The target was a DinB family protein from Cytophagales.

Target sequence: MKAHFLKLLNYNTWANRRFLSSLQENTVVNNKVFLLLSHLLTAEEVWLCRVKGLAAPVQRLWEIYPNATLPLMLEENSREWIGYLNNCSDSDLEREIVYQNTKGETFSTRLDDIIMHMINHGSHHRGQIASMLQQEKVQVPASDYIVYVRELNPALV

Starting minibinder: VDARWRGLPPPARKYLLTRELRRRAGDGASPAELRRWLREARRELGEDDDDDEVRAALERIIAVLDARS

Folding the sequences together gives this model.
């Protein structure tokens, strides 16, 4: 199970990198693209803090960050999540994480469900970003999971 | 501090300072080590250490660490 989630984290990093490269190589004027990309990266940090029992920066979930900052956020998220999961056992994936929302309500959620949520949340917002890029006639990067898998196992020749 | 931080606008540097404090706390840094690191990082960046946002984040991090001990 742990190896599968590590592969999913690496996919998530790969997909985020492709979207960031598109923003750096093209002129994108829709500020909501940067808002959504900032949001998905901040959400990854929020969940990382929650699984580590640290104060999560929930107040910054909708802050827009400059394009030059986004790659640094992405790379730090990737390093810390992969490092965290590498130090987990397979049984740790079933461990309940206790955290509070901004209303002070307490939740208990399995670590594996938190990781799946973070991956799905990223794919959800990348889908919104892809639609906006298409409307600006910016080429949408290929970011399907199967594209990532094919790059790991290129065609035999 | 990372040399890439010097070329960033102040909001981005505030984010990275706060991010690094959280990482160090998660890696076992004490409150004293966190305060020392921040003072040295701001000196290297030439920044005024009267930044309420980063200092408030530091105190929040320390409060969580104290509650866990």
């Amino acid at each position: 199970m742990k190896a599968h989630f590590l592969k999913l984290l690496n996919y998530n990093t790969w997909a985020n990198r492709r979207f960031l490269s598109s923003l750096q190589e093209n002129t994108v004027v829709n500020n909501k693209v940067f808002l959504l990309l900032s949001h998905l990266l901040t959400a990854e940090e929020v969940w990382l803090c929650r699984v580590k029992g640290l104060a999560a920066p929930v107040q910054r979930l909708w802050e827009i960050y400059p394009n030059a900052t986004l790659p640094l956020m992405l790379e730090e998220n990737s390093r810390e999540w992969i490092g965290y999961l590498n130090n987990c056992s397979d049984s740790d994936l079933e461990r309940e994480i206790v955290y509070q929302n901004t209303k002070g309500e307490t939740f208990s959620t399995r670590l594996d469900d938190i990781i799946m949520h973070m991956i799905n949340h990223g794919s959800h917002h990348r889908g919104q970003i892809a639609s906006m890029l298409q409307q600006e006639k910016v080429q949408v990067p290929a970011s399907d999971y199967i594209v990532y898998v094919r790059e790991l196992n290129p065609a035999l020749v | 501090v990372d040399a890439r931080w010097r070329g960033l606008p102040p909001p981005a540097r505030k984010y990275l300072l706060t991010r690094e404090l959280r990482r160090r706390a998660g890696d076992g840094a004490s409150p004293a080590e966190l305060r020392r690191w921040l003072r040295e990082a701001r000196r290297e960046l030439g920044e005024d250490d009267d930044d309420d946002e980063v200092r408030a984040a530091l105190e929040r991090i320390i409060a969580v660490l104290d509650a866990r001990s």

Every structure and binding effect here was a computational call based on a predicted interface, and none was measured.

The first mutant was R19Q+R23E+R68Q, and these replacements lowered predicted affinity relative to the starting design. The binder's R19 had formed salt bridges with the target's E45 and E80, and R23 with its E76, while R68 only grazed the target. The mutant could not be placed reliably. Taking positive charge away from an acidic patch was a plausible cause, although no single replacement could be blamed.

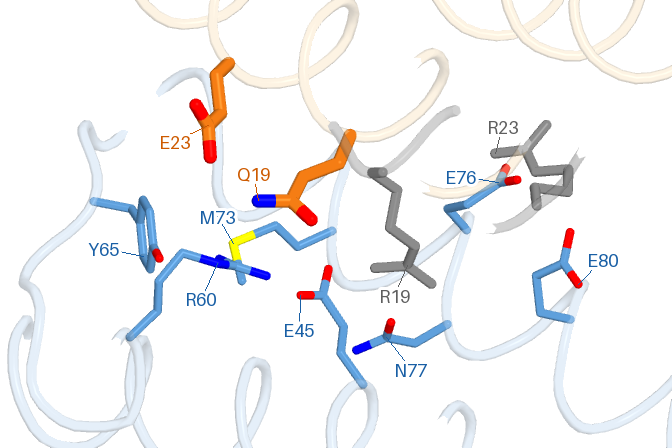
R19Q and R23E near the target's E45, E76, N77 and E80, with old side chains in gray, new ones in orange and target residues in blue. Dashes in these pictures mark polar contacts in a single prediction; the text goes by what most predictions agree on, which may be fewer bonds.

Given R22V, the model expected weaker binding than the start. R22, on the binder's second helix, had paired with the target's E45, hydrogen bonded to its A55 backbone and rested against its P57. Valine is too short and nonpolar to make those polar contacts, which may be why no convincing complex emerged.

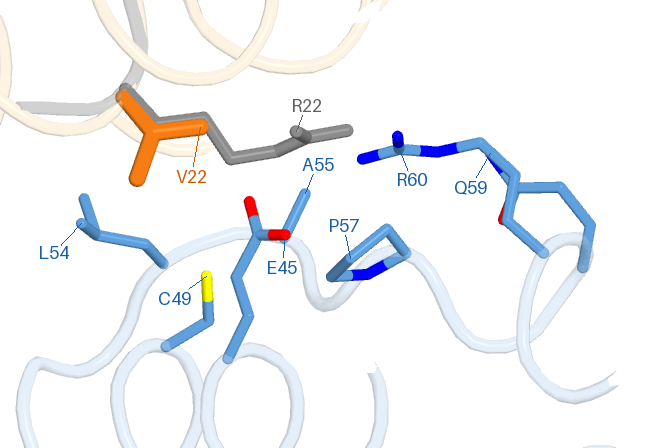
R22V laid onto the earlier pose, near the target's E45, A55 and P57.

With R23Y in place, the binder underperformed the starting design in the prediction, and its position on the target became uncertain. The arginine had sat close to a like charge, the target's R79, but its salt bridge to the target's E76 apparently outweighed that cost. A neutral tyrosine could not supply the same attraction.

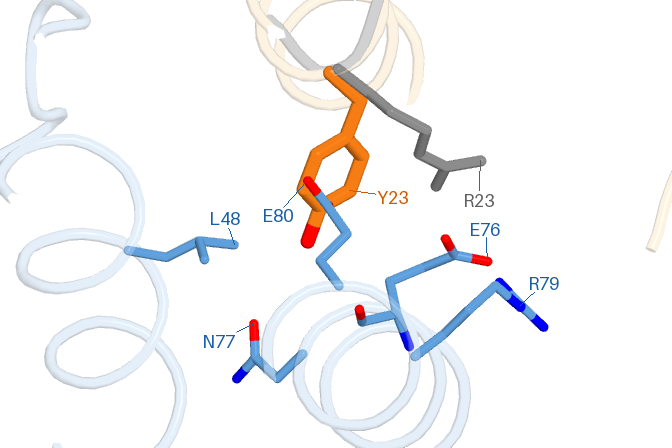
R23Y laid onto the earlier pose, near the target's E76, R79 and E80.

By the model's reckoning, A12L+R19Y+R68H was a weaker binder than the start. It put a larger side chain where the binder's A12 touched the target's T69, removed the R19 salt bridges and altered the peripheral R68. Crowding or lost charge pairing could each have contributed, but there was no dependable structure to check.

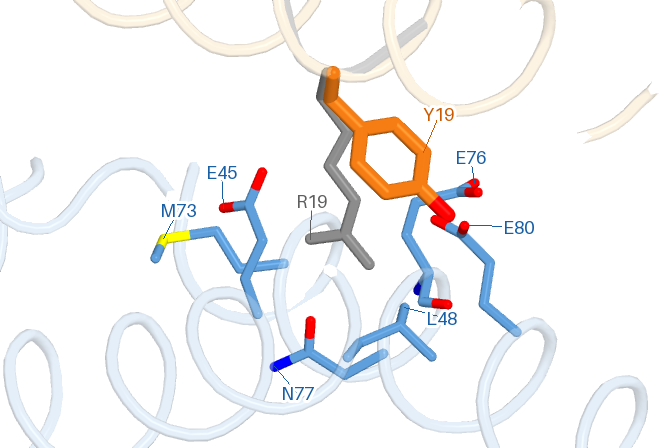
R19Y laid onto the earlier pose, near the target's E45, E76, N77 and E80.

P31R left the binder about as sticky toward the target as before, computationally speaking. Neither proline nor arginine at this spot on the binder's third helix made a consistent contact, so the added charge seemed to have nothing to act on. The starting design stayed in front.

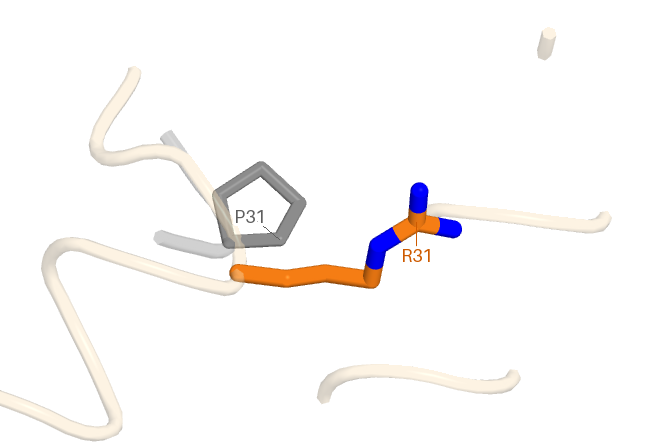
P31R, with no target residue close enough to be drawn.

Engineered into the starting design, V64F tightened predicted binding by a wide margin. The valine, on the binder's fourth helix, had reached only the target's A55, whereas phenylalanine lay across G53, L54 and A55 of that loop. Glycine and alanine leave a backbone fairly exposed, and a flat ring probably covered it better than a short branched side chain. The binder's R60 also met the target's Q59, while its A12 lost touch with the target's T69. This mutant became the current lead.

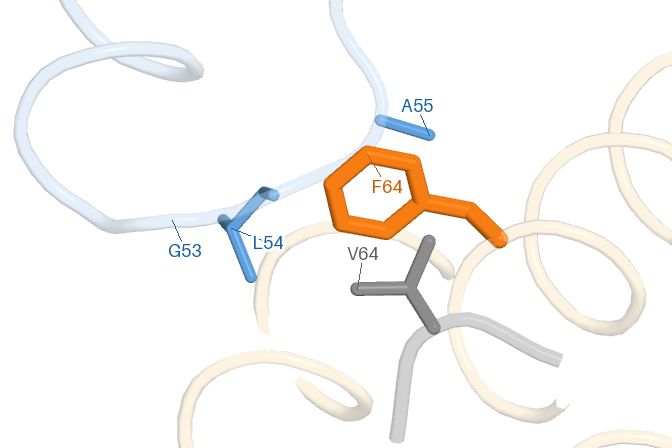
V64F beside the target's G53, L54 and A55.

Next came D27E+R55D+F64V, which reduced predicted affinity compared with the current lead. Binder positions 27 and 55 had no lasting target contact before or after. Valine at 64 still reached the target's L54 and A55 but not G53, so losing the ring was the likeliest cause, given the previous mutant.

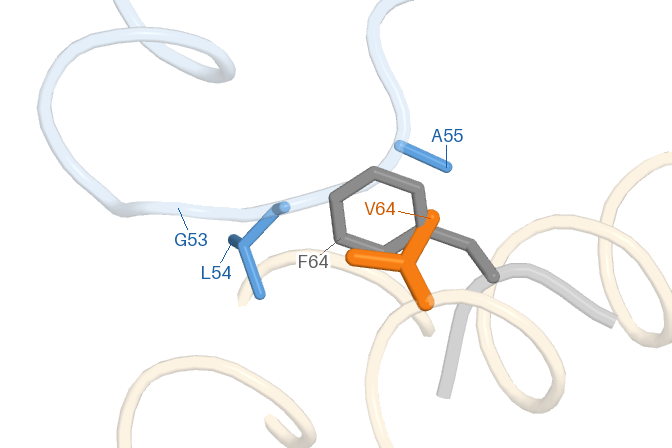
F64V beside the target's G53, L54 and A55.

For L8N+P11R+R22F, the expected binding was greatly diminished. The binder's L8 had leaned on the target's L72, P11 had brushed its P66 and T69, and R22 had paired with its E45. The model could not settle on a bound arrangement. Losing that salt bridge fitted the R22V result, but the other two replacements could have hurt as well.

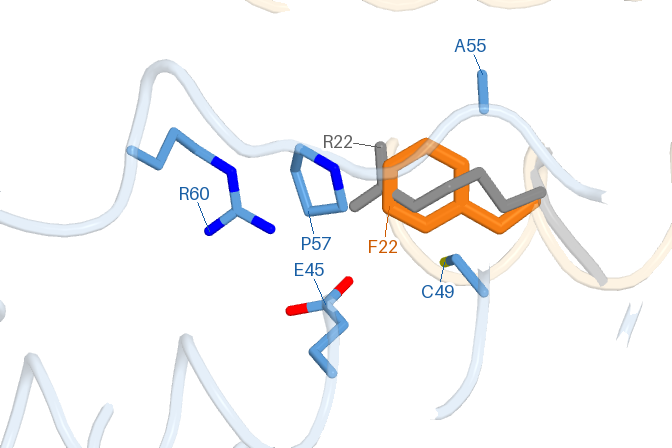
R22F laid onto the earlier pose, near the target's E45, A55 and P57.

Carrying F64E, the binder fell far short of the current lead in the prediction. Coverage of the target's G53, L54 and A55 shrank to a glancing touch on A55, and the binder's R60 left the target's Q59. These uncharged loop residues offered a carboxylate no partner, so the site appeared to favor a broad nonpolar surface.

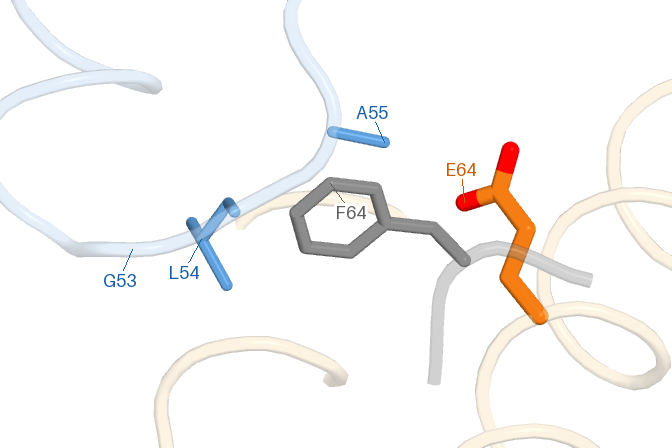
F64E beside the target's G53, L54 and A55.

The model judged E53W a stronger binder than the current lead. The glutamate, also on the binder's fourth helix, had made no regular contact, but tryptophan reached the target's R60 and Y65. An indole ring suits both an arginine and another aromatic, and it probably helped by extending the interface. The binder's R22 also regained its hydrogen bond to the target's A55 backbone. E53W was kept alongside V64F.

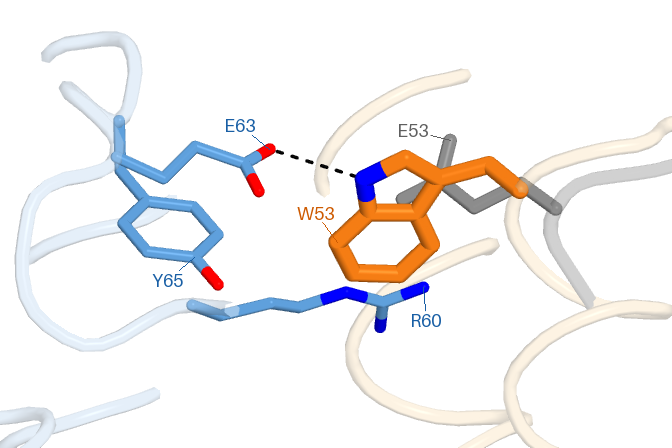
E53W near the target's R60, E63 and Y65.

Y15L+A25M+F64T made the binder much less sticky in the calculation, leaving no trustworthy complex. The binder's Y15 had hydrogen bonded to the target's E45 and lain against its T69 and M73, F64 had covered the target loop, and A25 had only skimmed the target's L54. Two interface rings went at once, so their shares of the loss could not be separated.

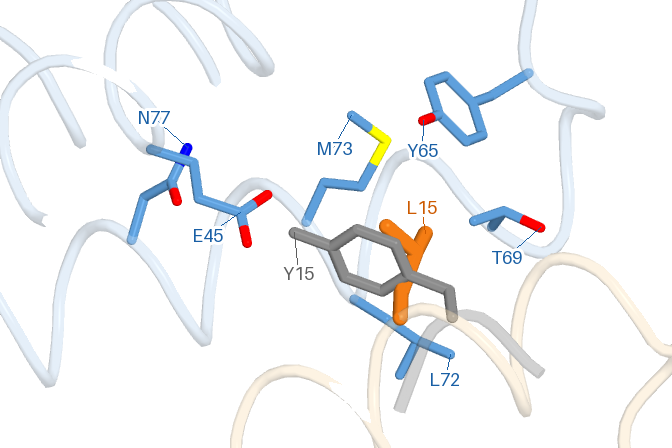
Y15L laid onto the earlier pose, near the target's E45, T69 and M73.

Built into the current lead, P9E+L16I+A56E strengthened modelled binding. Isoleucine at binder position 16 touched the target's L72 and E76, just as leucine had. The new E9 had less contact with the target's A68 than proline did, and E56 just reached the target's Q59. Nearby, the binder's A12 recovered the target's T69, and Y15 added the target's Y65 and L72. The second helix may have seated more snugly, but no one replacement could take the credit. All three were carried forward.

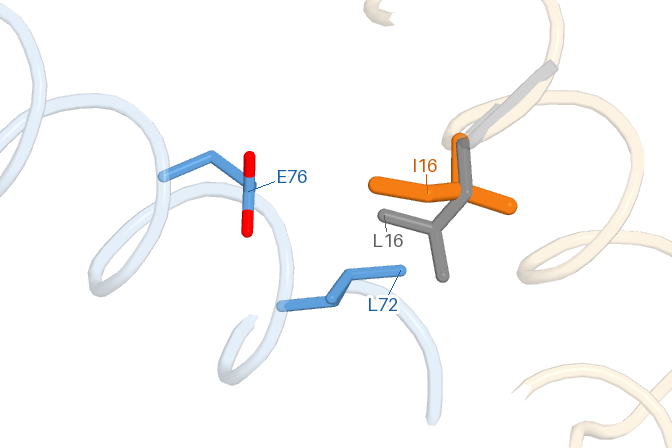
L16I beside the target's L72 and E76.

The reversion W53E cut predicted affinity sharply. Contact with the target's R60 and Y65 disappeared, and the glutamate sat near the target's E63, a like charge. The binder's R23 also lost its salt bridges to the target's E76 and E80. This supported the earlier reading that the tryptophan helped hold the complex together.

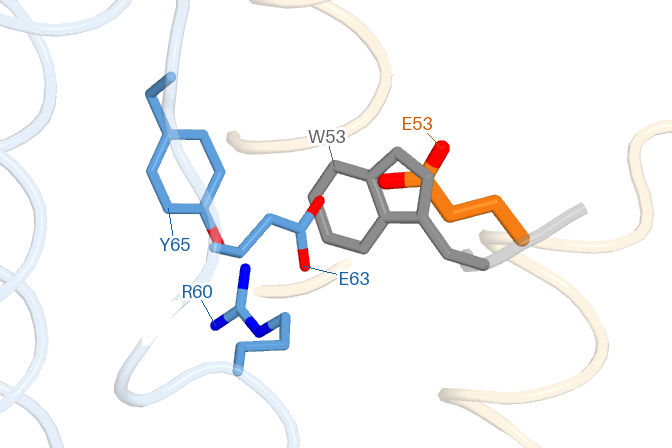
W53E near the target's R60, E63 and Y65.

With A12H, the model expected far poorer binding. Alanine had nestled against the target's T69 and hydrogen bonded to it through the backbone. Histidine still touched and bonded to T69 and added the target's A68, so the local contacts did not explain the drop. The binder's W53 did lose the target's Y65, suggesting that the extra bulk may have shifted the binder.

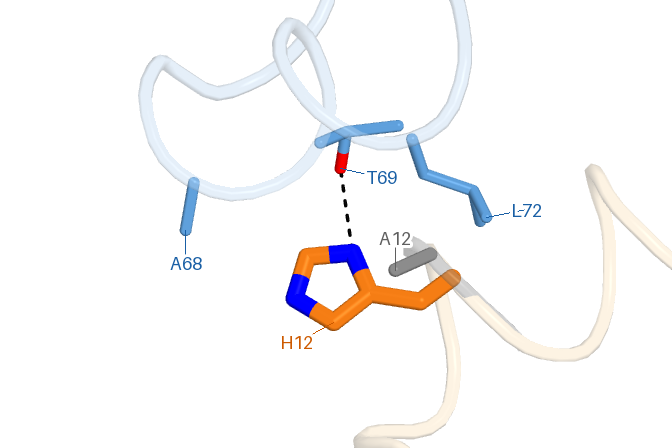
A12H beside the target's A68, T69 and L72.

With R23E alone, the binder was predicted to trail the current lead badly, and it had no well-defined place on the target. R23 had bridged the target's E76 and E80, and the replacement presumably turned that attraction into repulsion. Since neutral tyrosine had also lost ground here, the positive charge itself seemed to matter.

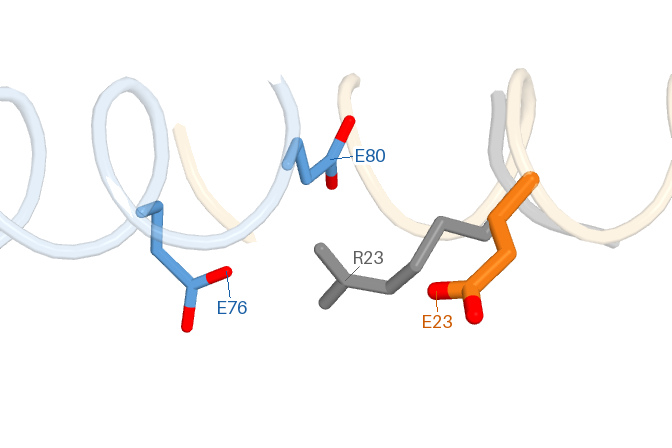
R23E near the target's E76 and E80.

As modelled, A12N+I16L+R19I was a much weaker binder than the current lead. The binder's R19 had paired with the target's E45 and E80 and hydrogen bonded to its N77, whereas isoleucine scarcely reached E45. Leucine at 16 kept the target's E76 but lost its L72, which the new N12 touched while bonding to the target's T69. The missing arginine was the obvious suspect, although it was never replaced on its own.

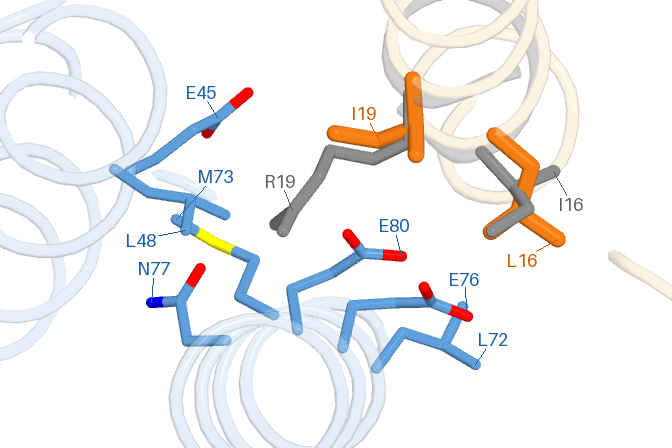
R19I and I16L near the target's E45, L72, E76, N77 and E80.

Y15T rendered the binder far less sticky in the prediction, and the model could no longer dock it with confidence. The tyrosine had done two jobs, lying against the target's Y65, T69, L72 and M73 while hydrogen bonding to its E45. Threonine also has a hydroxyl, but probably lacked both the reach to use it and the surface to fill that space.

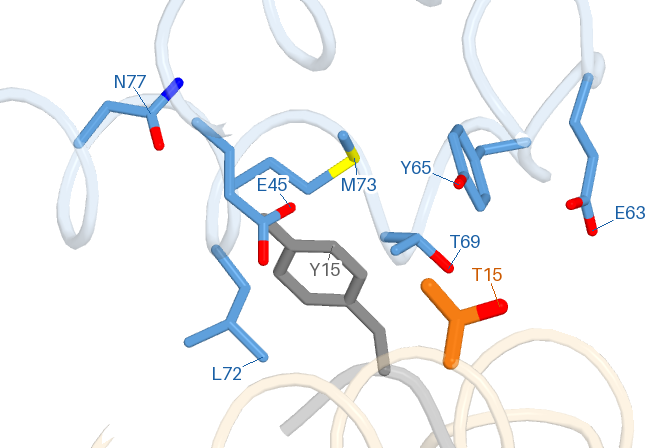
Y15T near the target's E45, Y65, T69, L72 and M73.

Introduced into the current lead, L65P loosened predicted binding considerably. Neither residue at binder position 65 had a persistent target contact, but proline disrupts helices, and this one followed F64 directly. The binder's P11, A12 and Y15 lost the target's P66, T69 and Y65 respectively, consistent with an indirect effect through the fold.

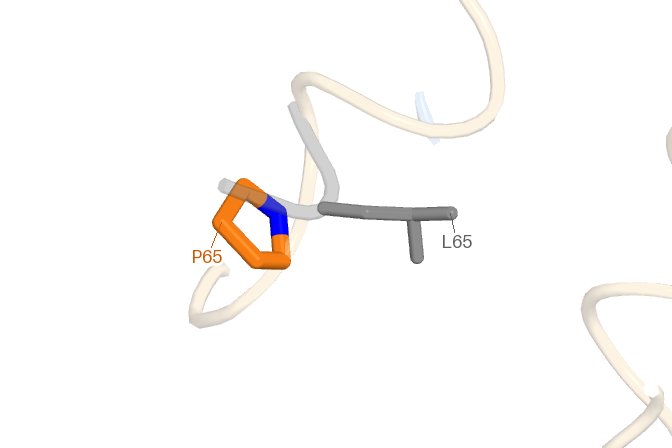
L65P, with no target residue close enough to be drawn.

W53D brought a large fall in computed affinity. Where tryptophan had rested on the target's R60 and Y65, aspartate made no stable contact, not even a salt bridge to that arginine. Both acidic replacements had therefore fared poorly, and their common feature was the loss of the ring's contacts.

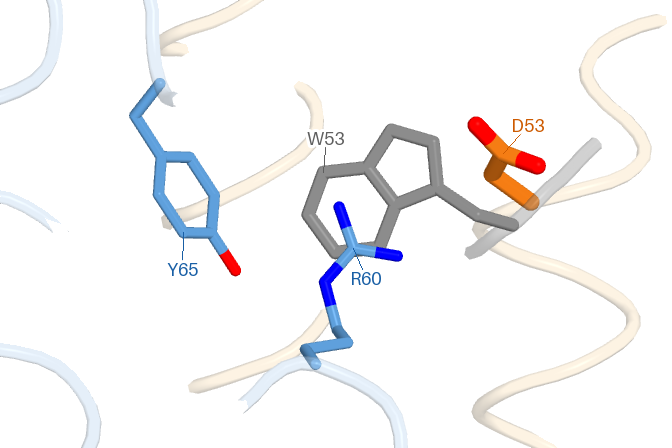
W53D near the target's R60 and Y65.

The best design overall carried P9E+L16I+E53W+A56E+V64F. It was predicted to bind far better than the start, with a confidently modelled interface.

Final sequence: VDARWRGLEPPARKYILTRELRRRAGDGASPAELRRWLREARRELGEDDDDDWVREALERIIAFLDARS

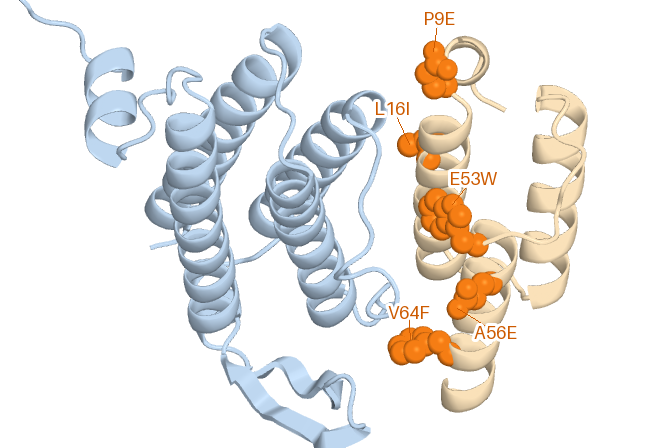
The whole final complex, with the target in pale blue, the binder in pale orange and side chains that differ from the start as orange spheres.

For this target, the predictions favored a second helix that presented arginines to the target's acidic patch: R19 to E45 and E80, R22 to E45, and R23 to E76 and E80. The evidence was most direct for R22 and R23, which were each replaced alone. On the same helix, they favored tyrosine at 15 to span the target's Y65, T69, L72 and M73 and bond to its E45, a small alanine at 12 against its T69, and an aliphatic residue at 16 against its L72.

The clearest predicted gains came from large aromatics on the binder's fourth helix, with F64 over the target's G53 to A55 loop and W53 against its R60 and Y65. The predictions argued against neutralizing or reversing the interface arginines, shrinking the aromatics, putting acids at 53 or 64, adding bulk at 12, and placing a proline within the fourth helix, even at a position that did not touch the target.